The target was a DUF5615 domain-containing protein from Nocardioidaceae, possibly one domain of a longer chain, and the binder was a nanobody. All structures and outcomes here were computed, and none was measured experimentally.

Target sequence: MRFVLDQDVDAALVTTLVASGHEAWTVAAAGIPDAADDDVSVYAAAKDAVVVTHDIEFSARRRKNPHGRHVQLGCPEPDAVDLVGACIDELASAIEPFSDIFVYVSKDGIKTHLRWT

Starting nanobody: QVQLVESGGGLVQAGGSLRLSCAASGITSSLSEMGWYRQAPGKERELVAGILLKYDVPYYADSVKGRFTISRDNAKNTVYLQMNSLKPEDTAVYYCAARPSGSLYPSYWGQGTQVTVSS

In silico complex, binder last:
């Protein structure tokens, strides 16, 4: 599975995702640092990649106006690697069946929202 | 009023090449992206290639990676699609599209140019 990490996500998460057999890169590595929220979503969908972000406003826009696969991290930025590393296989399995899905990840688990919910 | 004008379509043998051009005019708001979509008869319109204008970063559908190249002339608000190693499956109407800042979908579309790849 492919993951694009938004500007606010710890870049060390790339190593964690790759170690689990996924592809991952940051928006900076893609050449679009500080890209607008909609540009990140459009870019990621075209790459068949999952957006990963801490950004509450970005995530609210995608939940209201779905576009591709979106993961909101409900943790402080320094905690992202440990949080995702603890649930990476469960997270990937939850996303894989759907081309459009919203996922919220926190210490309390994974919550999924399909476009109807 | 943004207008998009495509050119460069035609009939070509499999394995051949074509170059499409799209000239944008009447730009009155910021554009985030220009790109190419295609629609074959009886199929949904699909993304082929796009370019994020602020960053000059291209991206491609998996079906055309390594065969098609999107580029632009920054001075002319023109994007190009170089199509190499064409296959019969590439036969479609190719549309230029532009996506304004703050939108998830293109708002401006060209009239389309036919590309036909014979075997």
């Amino acid at each position: 599975m492919r993951f694009v990490l938004d500007q606010d996500v710890d870049a060390a998460l790339v190593t964690t995702l790759v170690a689990s057999g996924h592809e991952a890169w940051t928006v900076a590595a893609a050449g679009i640092p500080d890209a607008a929220d909609d540009d990140v979503s459009v870019y990621a969908a075209a790459k068949d990649a999952v957006v990963v972000t801490h950004d509450i406003e970005f995530s609210a826009r995608r939940r209201k106006n779905p576009h591709g696969r979106h993961v909101q991290l409900g943790c402080p930025e320094p905690d992202a690697v440990d949080l995702v590393g603890a649930c990476i296989d469960e997270l990937a399995s939850a996303i894989e069946p759907f081309s459009d899905i919203f996922v919220y990840v926190s210490k309390d688990g994974i919550k999924t929202h399909l476009r109807w919910t | 009023q943004v207008q998009l004008v495509e050119s460069g379509g035609g009939l070509v043998q499999a394995g051949g090449s074509l170059r499409l051009s799209c000239a944008a005019s009447g730009i009155t708001s910021s554009l985030s992206e220009m790109g190419w979509y295609r629609q074959a008869p009886g199929k949904e319109r699909e993304l082929v290639a796009g370019i994020l204008l602020k960053y000059d970063v291209p991206y491609y559908a998996d079906s055309v990676k390594g065969r098609f190249t999107i580029s632009r002339d920054n001075a002319k608000n023109t994007v190009y699609l170089q199509m190499n190693s064409l296959k019969p499956e590439d036969t479609a109407v190719y549309y230029c599209a532009a996506r304004p800042s703050g939108s998830l979908y293109p708002s401006y579309w060209g009239q389309g140019t036919q590309v036909t790849v014979s075997s």

The target site combined a helix bearing Asp38, Asp39, Val42, Tyr43 and Ala46 with a loop bearing Gly31, Ile32 and Ala35, and a region around Arg62, Asn65 and His67. Numbering is sequential along each chain, with no antibody scheme applied. Mutated residues belong to the binder, and their contact partners to the target. Each trial was built on and compared with the reference, the best design up to that point.

## Trial 1

Glutamine was put in place of Leu104, a CDR3 residue packed against the target's Asp38, Arg62, Asn65 and His67. Predicted binding became far worse. No reliable pose emerged, suggesting that this spot needed nonpolar bulk despite its polar surroundings.

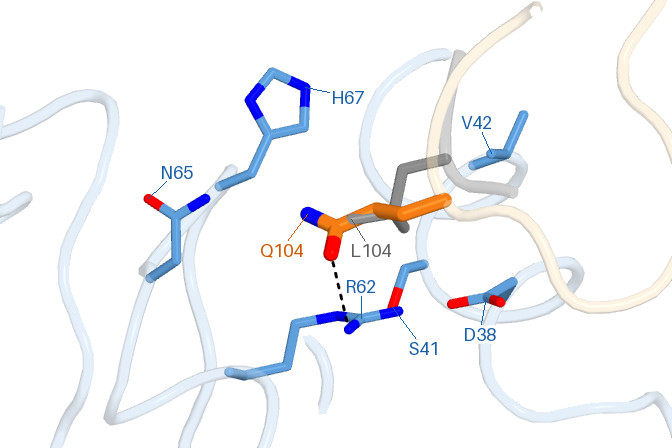
Glutamine (orange) in place of Leu104 (gray), with target Asp38, Arg62, Asn65 and His67 among the residues in blue. Only one of the repeated predictions is pictured each time, with dashes for its possible hydrogen bonds; a bond that most other predictions lack is treated as absent in the text.

## Trial 2

This trial combined glycine in place of Ser32 (CDR1), lysine in place of Tyr55 (CDR2) and arginine in place of Ser103 (CDR3). The serines had grazed Asp39 and Asp38, respectively, while the tyrosine lay against Ile32 and Ala35. In silico, this was a large downgrade. The complex could not be modelled confidently, and no single mutation could be blamed.

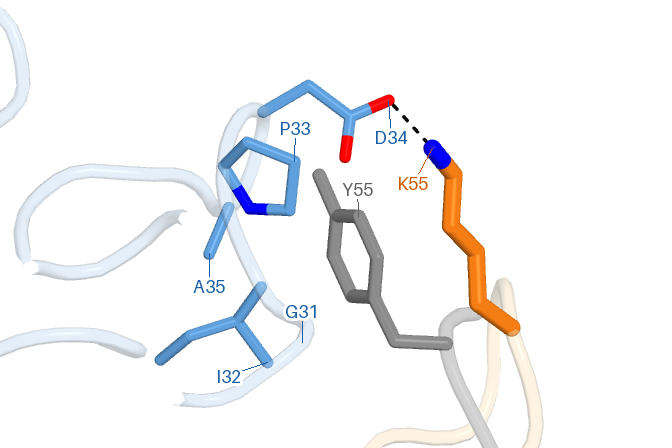
Lysine in place of Tyr55, with target Ile32 and Ala35.

## Trial 3

Leucine was tested in place of Tyr105, which packed against and hydrogen-bonded to His67 from CDR3. The predicted change in binding was negligible. Leucine only brushed His67, so the hydrogen bond appeared dispensable.

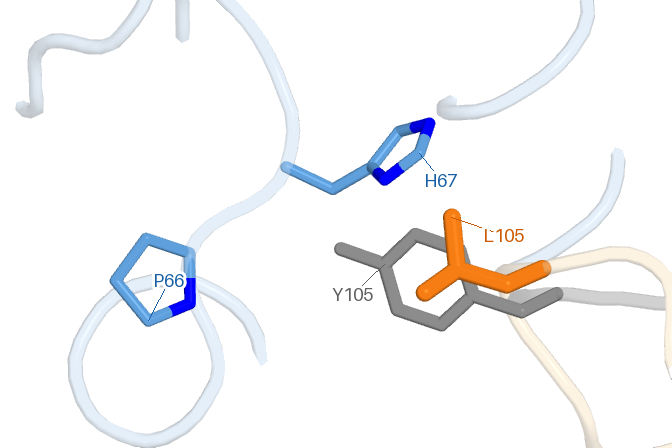
Leucine in place of Tyr105, with target Pro66 and His67.

## Trial 4

Arginine was introduced in place of Lys54, a CDR2 residue with no persistent target contact. The computed verdict was essentially no change. Arginine kept the charge and likewise found no steady partner.

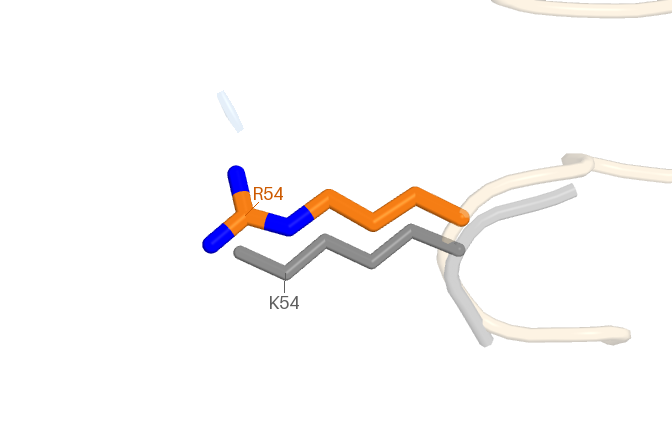
Arginine in place of Lys54, with no target residue close enough to draw.

## Trial 5

The variant carried asparagine in place of Ser32, leucine in place of Val57 and alanine in place of Ser103. Val57, in CDR2, had rested on Gly31 and Ile32, while the serines skimmed the aspartates. Binding was predicted to be looser than in the reference. Positions 32 and 103 stayed marginal, but Leu57 shifted to Tyr43 and binder Leu52 lost Ile32. Poorer coverage of that loop may have contributed.

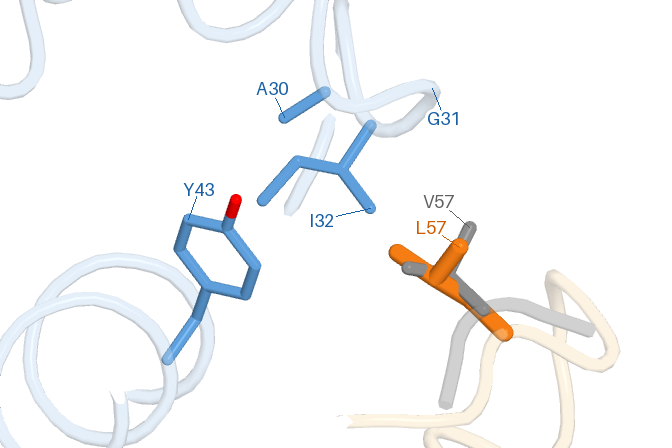
Leucine in place of Val57, with target Gly31, Ile32 and Tyr43.

## Trial 6

Arginine alone was put in place of Ser103, at the fringe of Asp38. Modelled engagement with the target was preserved. Arginine made only glancing contact, without a salt bridge. The loss in trial 2 therefore probably involved the mutations at 32 or 55.

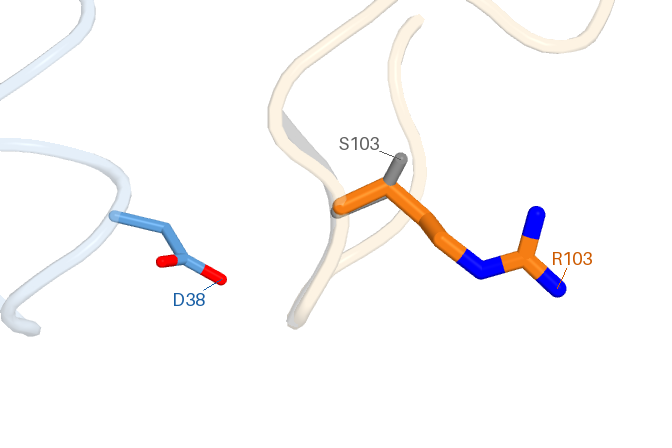
Arginine in place of Ser103, with target Asp38.

## Trial 7

Proline in place of Ser32 accompanied glutamate in place of Leu104 and leucine in place of Tyr105. The old residues had bordered Asp39, packed between Asp38 and His67, and bonded to His67, respectively. Predicted binding deteriorated sharply, and no dependable pose was found. Leu105 had been tolerated alone, casting suspicion on the proline or on the new negative charge beside Asp38.

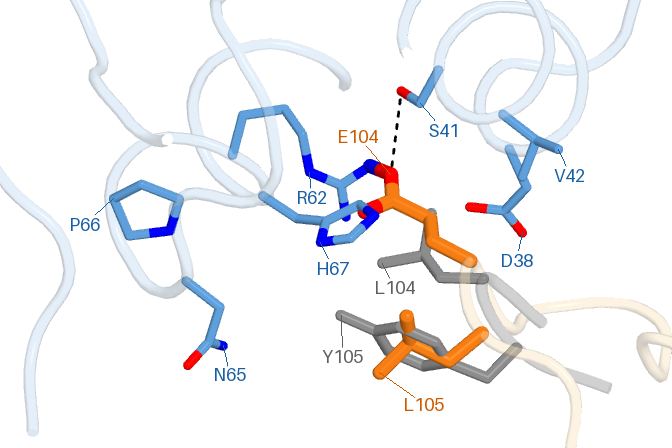
Glutamate in place of Leu104 and leucine in place of Tyr105, with target Asp38, Arg62 and His67.

## Trial 8

Isoleucine was tested in place of Tyr59, a CDR2 residue resting on Ala46. In silico, this was an upgrade. Isoleucine retained Ala46 and added Tyr43, suggesting that a branched aliphatic side chain fitted this helix face better than the ring. The mutation was carried forward into a new reference.

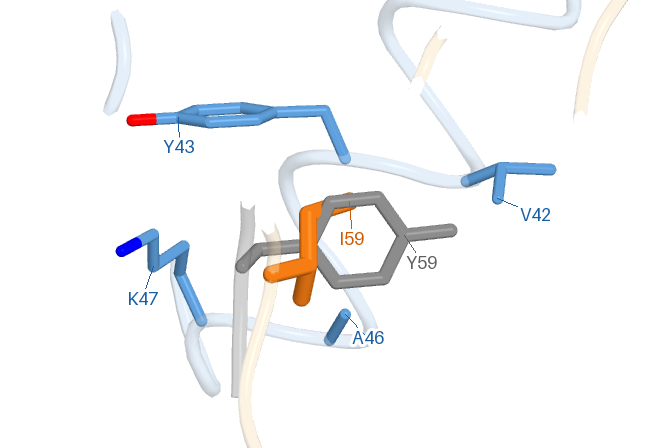
Isoleucine in place of Tyr59, with target Tyr43 and Ala46.

## Trial 9

Leucine was introduced in place of Ser32, which lightly touched Asp39. The predicted change in binding was a large decrease. Leucine packed against Asp39, plausibly shielding the carboxylate from water without offering a polar partner.

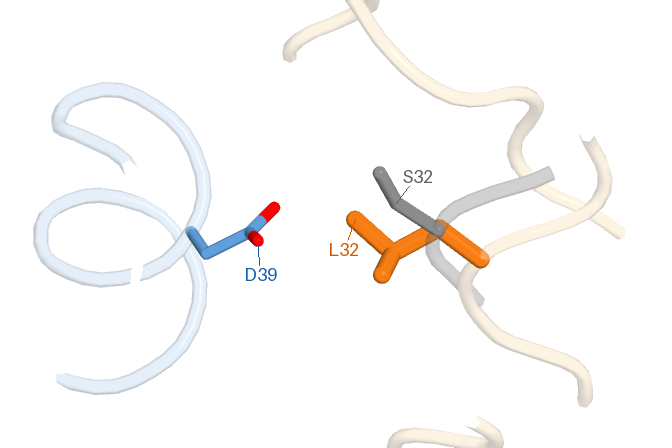
Leucine in place of Ser32, with target Asp39.

## Trial 10

Leucine was put in place of Tyr55, which covered Ile32 and Ala35. The computed verdict was impairment. Leucine kept both contacts, but binder Leu52 moved from Tyr43 to Asp39, Val57 lost Gly31 and Ile59 lost Ala46. Binder Lys65 also approached the like-charged target Lys47. The broad ring may have helped seat CDR2 as a whole.

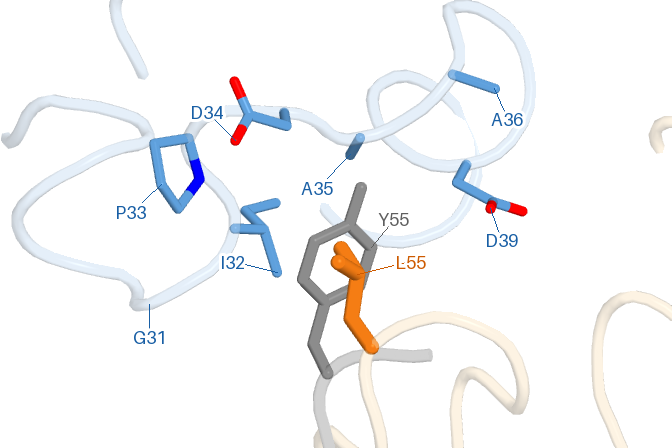
Leucine in place of Tyr55, with target Ile32 and Ala35.

## Trial 11

The mutations were aspartate in place of Ser32, glycine in place of Val57 and alanine in place of Leu104. In the reference, Ser32 bordered Asp39, Val57 met Gly31 and Ile32, and Leu104 met Asp38, Arg62 and His67. Binding was predicted to be far looser, with no trustworthy pose. Charge repulsion and lost packing were both plausible but could not be separated.

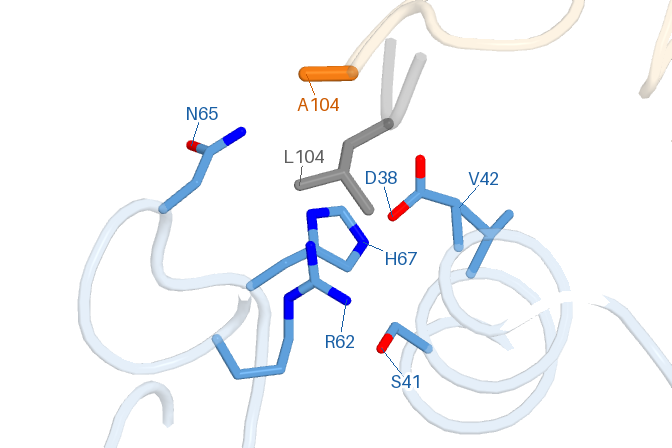
Alanine in place of Leu104, laid onto the earlier design's pose, with target Asp38, Arg62 and His67.

## Trial 12

Histidine in place of Tyr55 was combined with glycine in place of Val57 and leucine in place of Arg99. The first two residues had covered the Ile32 loop, while Arg99, in CDR3, formed a salt bridge with Asp39 and leaned on Val42. Modelled engagement was severely impaired. The pose was uncertain, and lost charge pairing or reduced loop coverage could have been responsible.

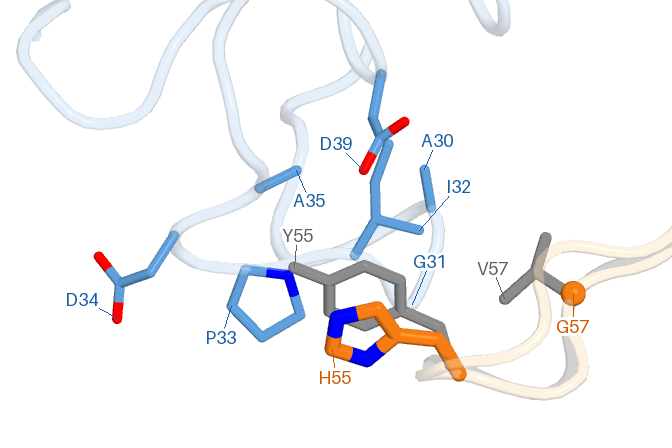
Histidine in place of Tyr55 and glycine in place of Val57, laid onto the earlier design's pose, with target Gly31, Ile32 and Ala35.

## Trial 13

This variant had glutamate in place of Leu52 (CDR2), threonine in place of Ser103 and alanine in place of Leu104. The leucines had packed on Tyr43 and on Asp38, Arg62 and His67, respectively, and the serine grazed Asp38. Predicted binding became much weaker, without a credible pose. Removing both leucines was a likelier cause than the conservative mutation at 103.

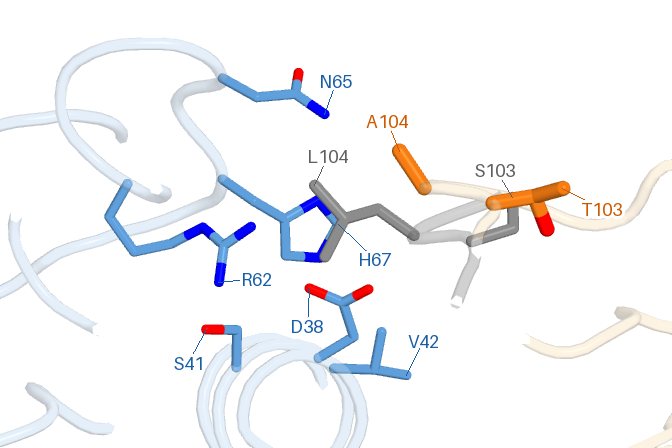
Alanine in place of Leu104 and threonine in place of Ser103, laid onto the earlier design's pose, with target Asp38, Arg62 and His67.

## Trial 14

Tyrosine returned in place of Ile59, alongside tyrosine in place of Ser103 and proline in place of Ser107 (CDR3). Ile59 had contacted Tyr43 and Ala46, Ser103 skimmed Asp38, and Ser107 had no steady partner. In silico, this was a downgrade. Tyr59 reached only Ala46, while positions 103 and 107 gained nothing. Binder Leu52 picked up Asp39, and binder Lys65 neared target Lys47. Undoing trial 8 could account for the decline, although the reversal was not isolated.

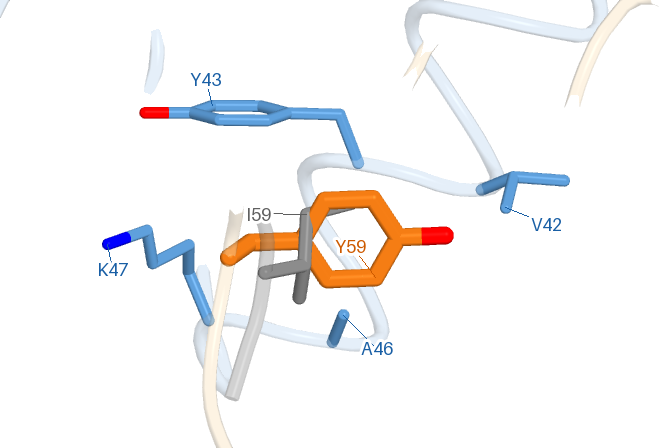
Tyrosine in place of Ile59, with target Tyr43 and Ala46.

## Trial 15

Proline was tested in place of Leu52, which lay against Tyr43. The predicted change was a steep drop in binding. No convincing pose remained, perhaps because proline both shortened the side chain and distorted the CDR2 backbone.

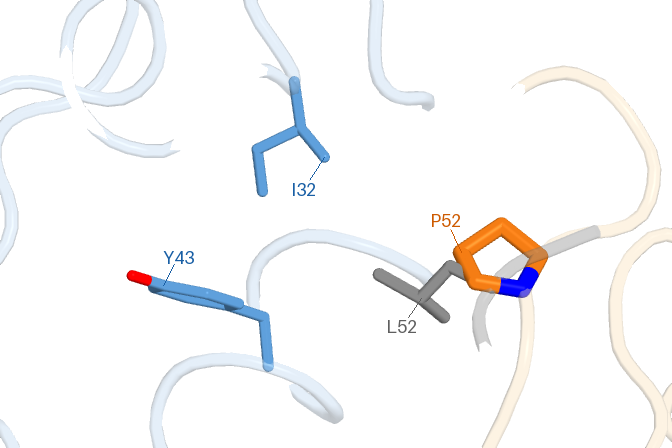
Proline in place of Leu52, with target Ile32 and Tyr43.

## Trial 16

Asparagine alone was put in place of Ser32, at the edge of Asp39. The computed verdict was weaker binding. Asparagine gained a hydrogen bond to Asp39, so the contacts did not explain the result.

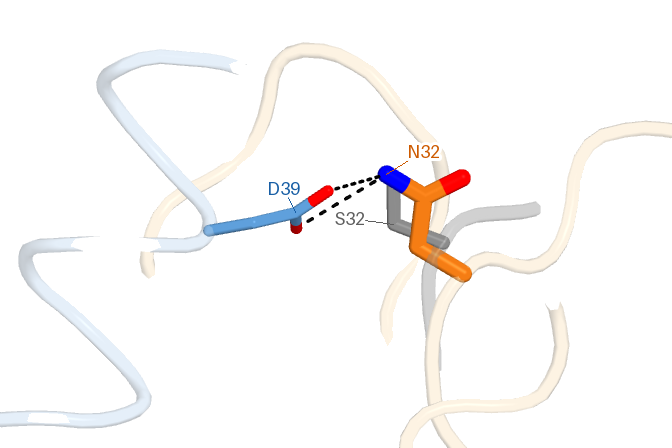
Asparagine in place of Ser32, with target Asp39.

## Trial 17

Glycine was introduced in place of Leu104, which packed against Asp38, Arg62 and His67. Binding was predicted to be much looser than in the reference. Glycine only brushed Asp38 and Val42, and binder Tyr105 lost its hydrogen bond to His67. Since that bond had seemed dispensable, the missing leucine bulk was the likelier cause.

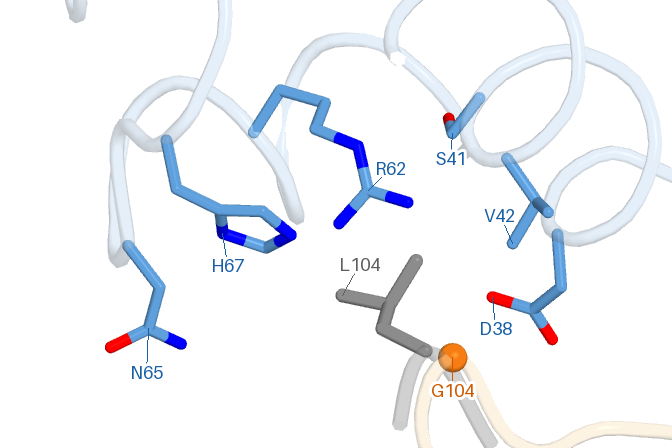
Glycine in place of Leu104, with target Asp38, Val42, Arg62 and His67.

## Trial 18

Isoleucine was tested in place of Arg99, which paired with Asp39 and packed on Val42. Modelled engagement was greatly impaired. No reliable pose was obtained, suggesting that a short nonpolar side chain could not replace arginine's charge and reach.

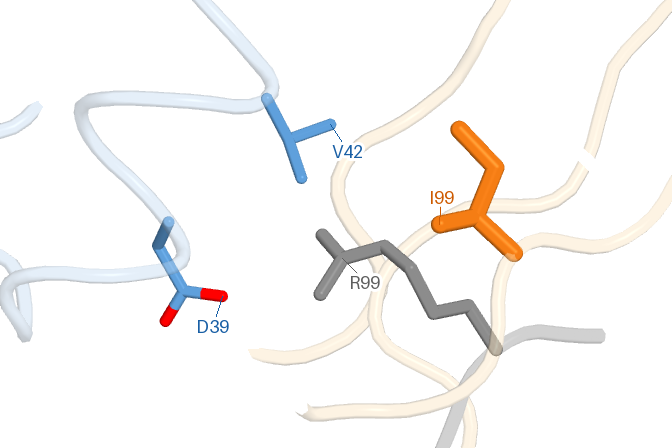
Isoleucine in place of Arg99, with target Asp39 and Val42.

## Trial 19

This trial combined lysine in place of Ser32, tryptophan in place of Tyr55 and leucine in place of Ile59. The old residues had grazed Asp39, covered Ile32 and Ala35, and packed on Tyr43 and Ala46, respectively. Predicted binding became far better, and all three mutations were retained.

Lys32 formed salt bridges with Asp38 and Asp39. Trp55 kept the tyrosine's contacts and extended to Gly31 and Asp39, while Leu59 preserved those of isoleucine. Binder Arg99 gained a salt bridge with Asp38, and binder Gly102 a backbone hydrogen bond to it. Fuller charge pairing and broader loop coverage were plausible reasons, though no mutation was isolated.

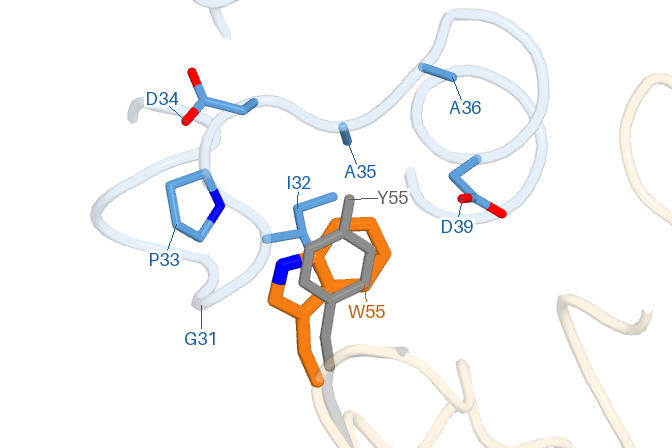
Tryptophan in place of Tyr55, with target Gly31, Ile32, Ala35 and Asp39.

## Resulting design

The trial 19 variant was the best overall, with a confidently modelled interface and far better predicted binding than the start. It differed from the starting nanobody by Lys32, Trp55 and Leu59.

Final sequence: QVQLVESGGGLVQAGGSLRLSCAASGITSSLKEMGWYRQAPGKERELVAGILLKWDVPLYADSVKGRFTISRDNAKNTVYLQMNSLKPEDTAVYYCAARPSGSLYPSYWGQGTQVTVSS

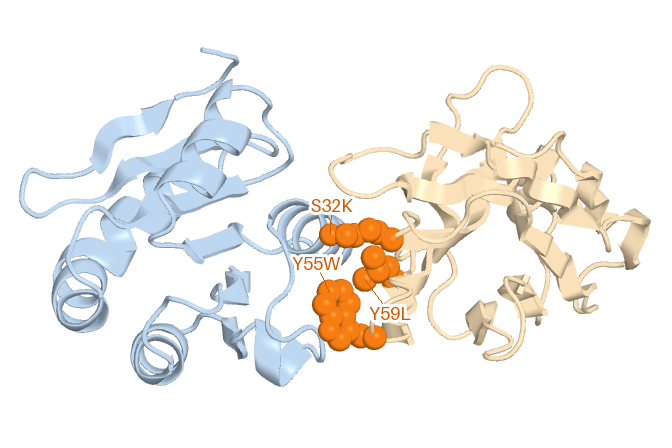
The final complex, with the target in pale blue, the binder in pale orange and side chains differing from the start as orange spheres.

## What the predictions favored

The predictions favored long, positively charged side chains facing the target's Asp38 and Asp39, supplied by binder Arg99 and Lys32. Around these, they favored nonpolar packing: Leu104 against Asp38, Arg62 and His67, Leu52 on Tyr43, and isoleucine or leucine at 59 on Tyr43 and Ala46. The target's Ile32 loop appeared best covered by a large aromatic residue at binder position 55 alongside Val57. Lys32, Trp55 and Leu59 were supported only as a group.

Binder positions 54, 103 and 105 tolerated the single mutations tested, without predicted gain. The models argued against shrinking Leu104 or making it polar, removing the charge at 99, and placing proline at 52, leucine at 55, or leucine or asparagine at 32.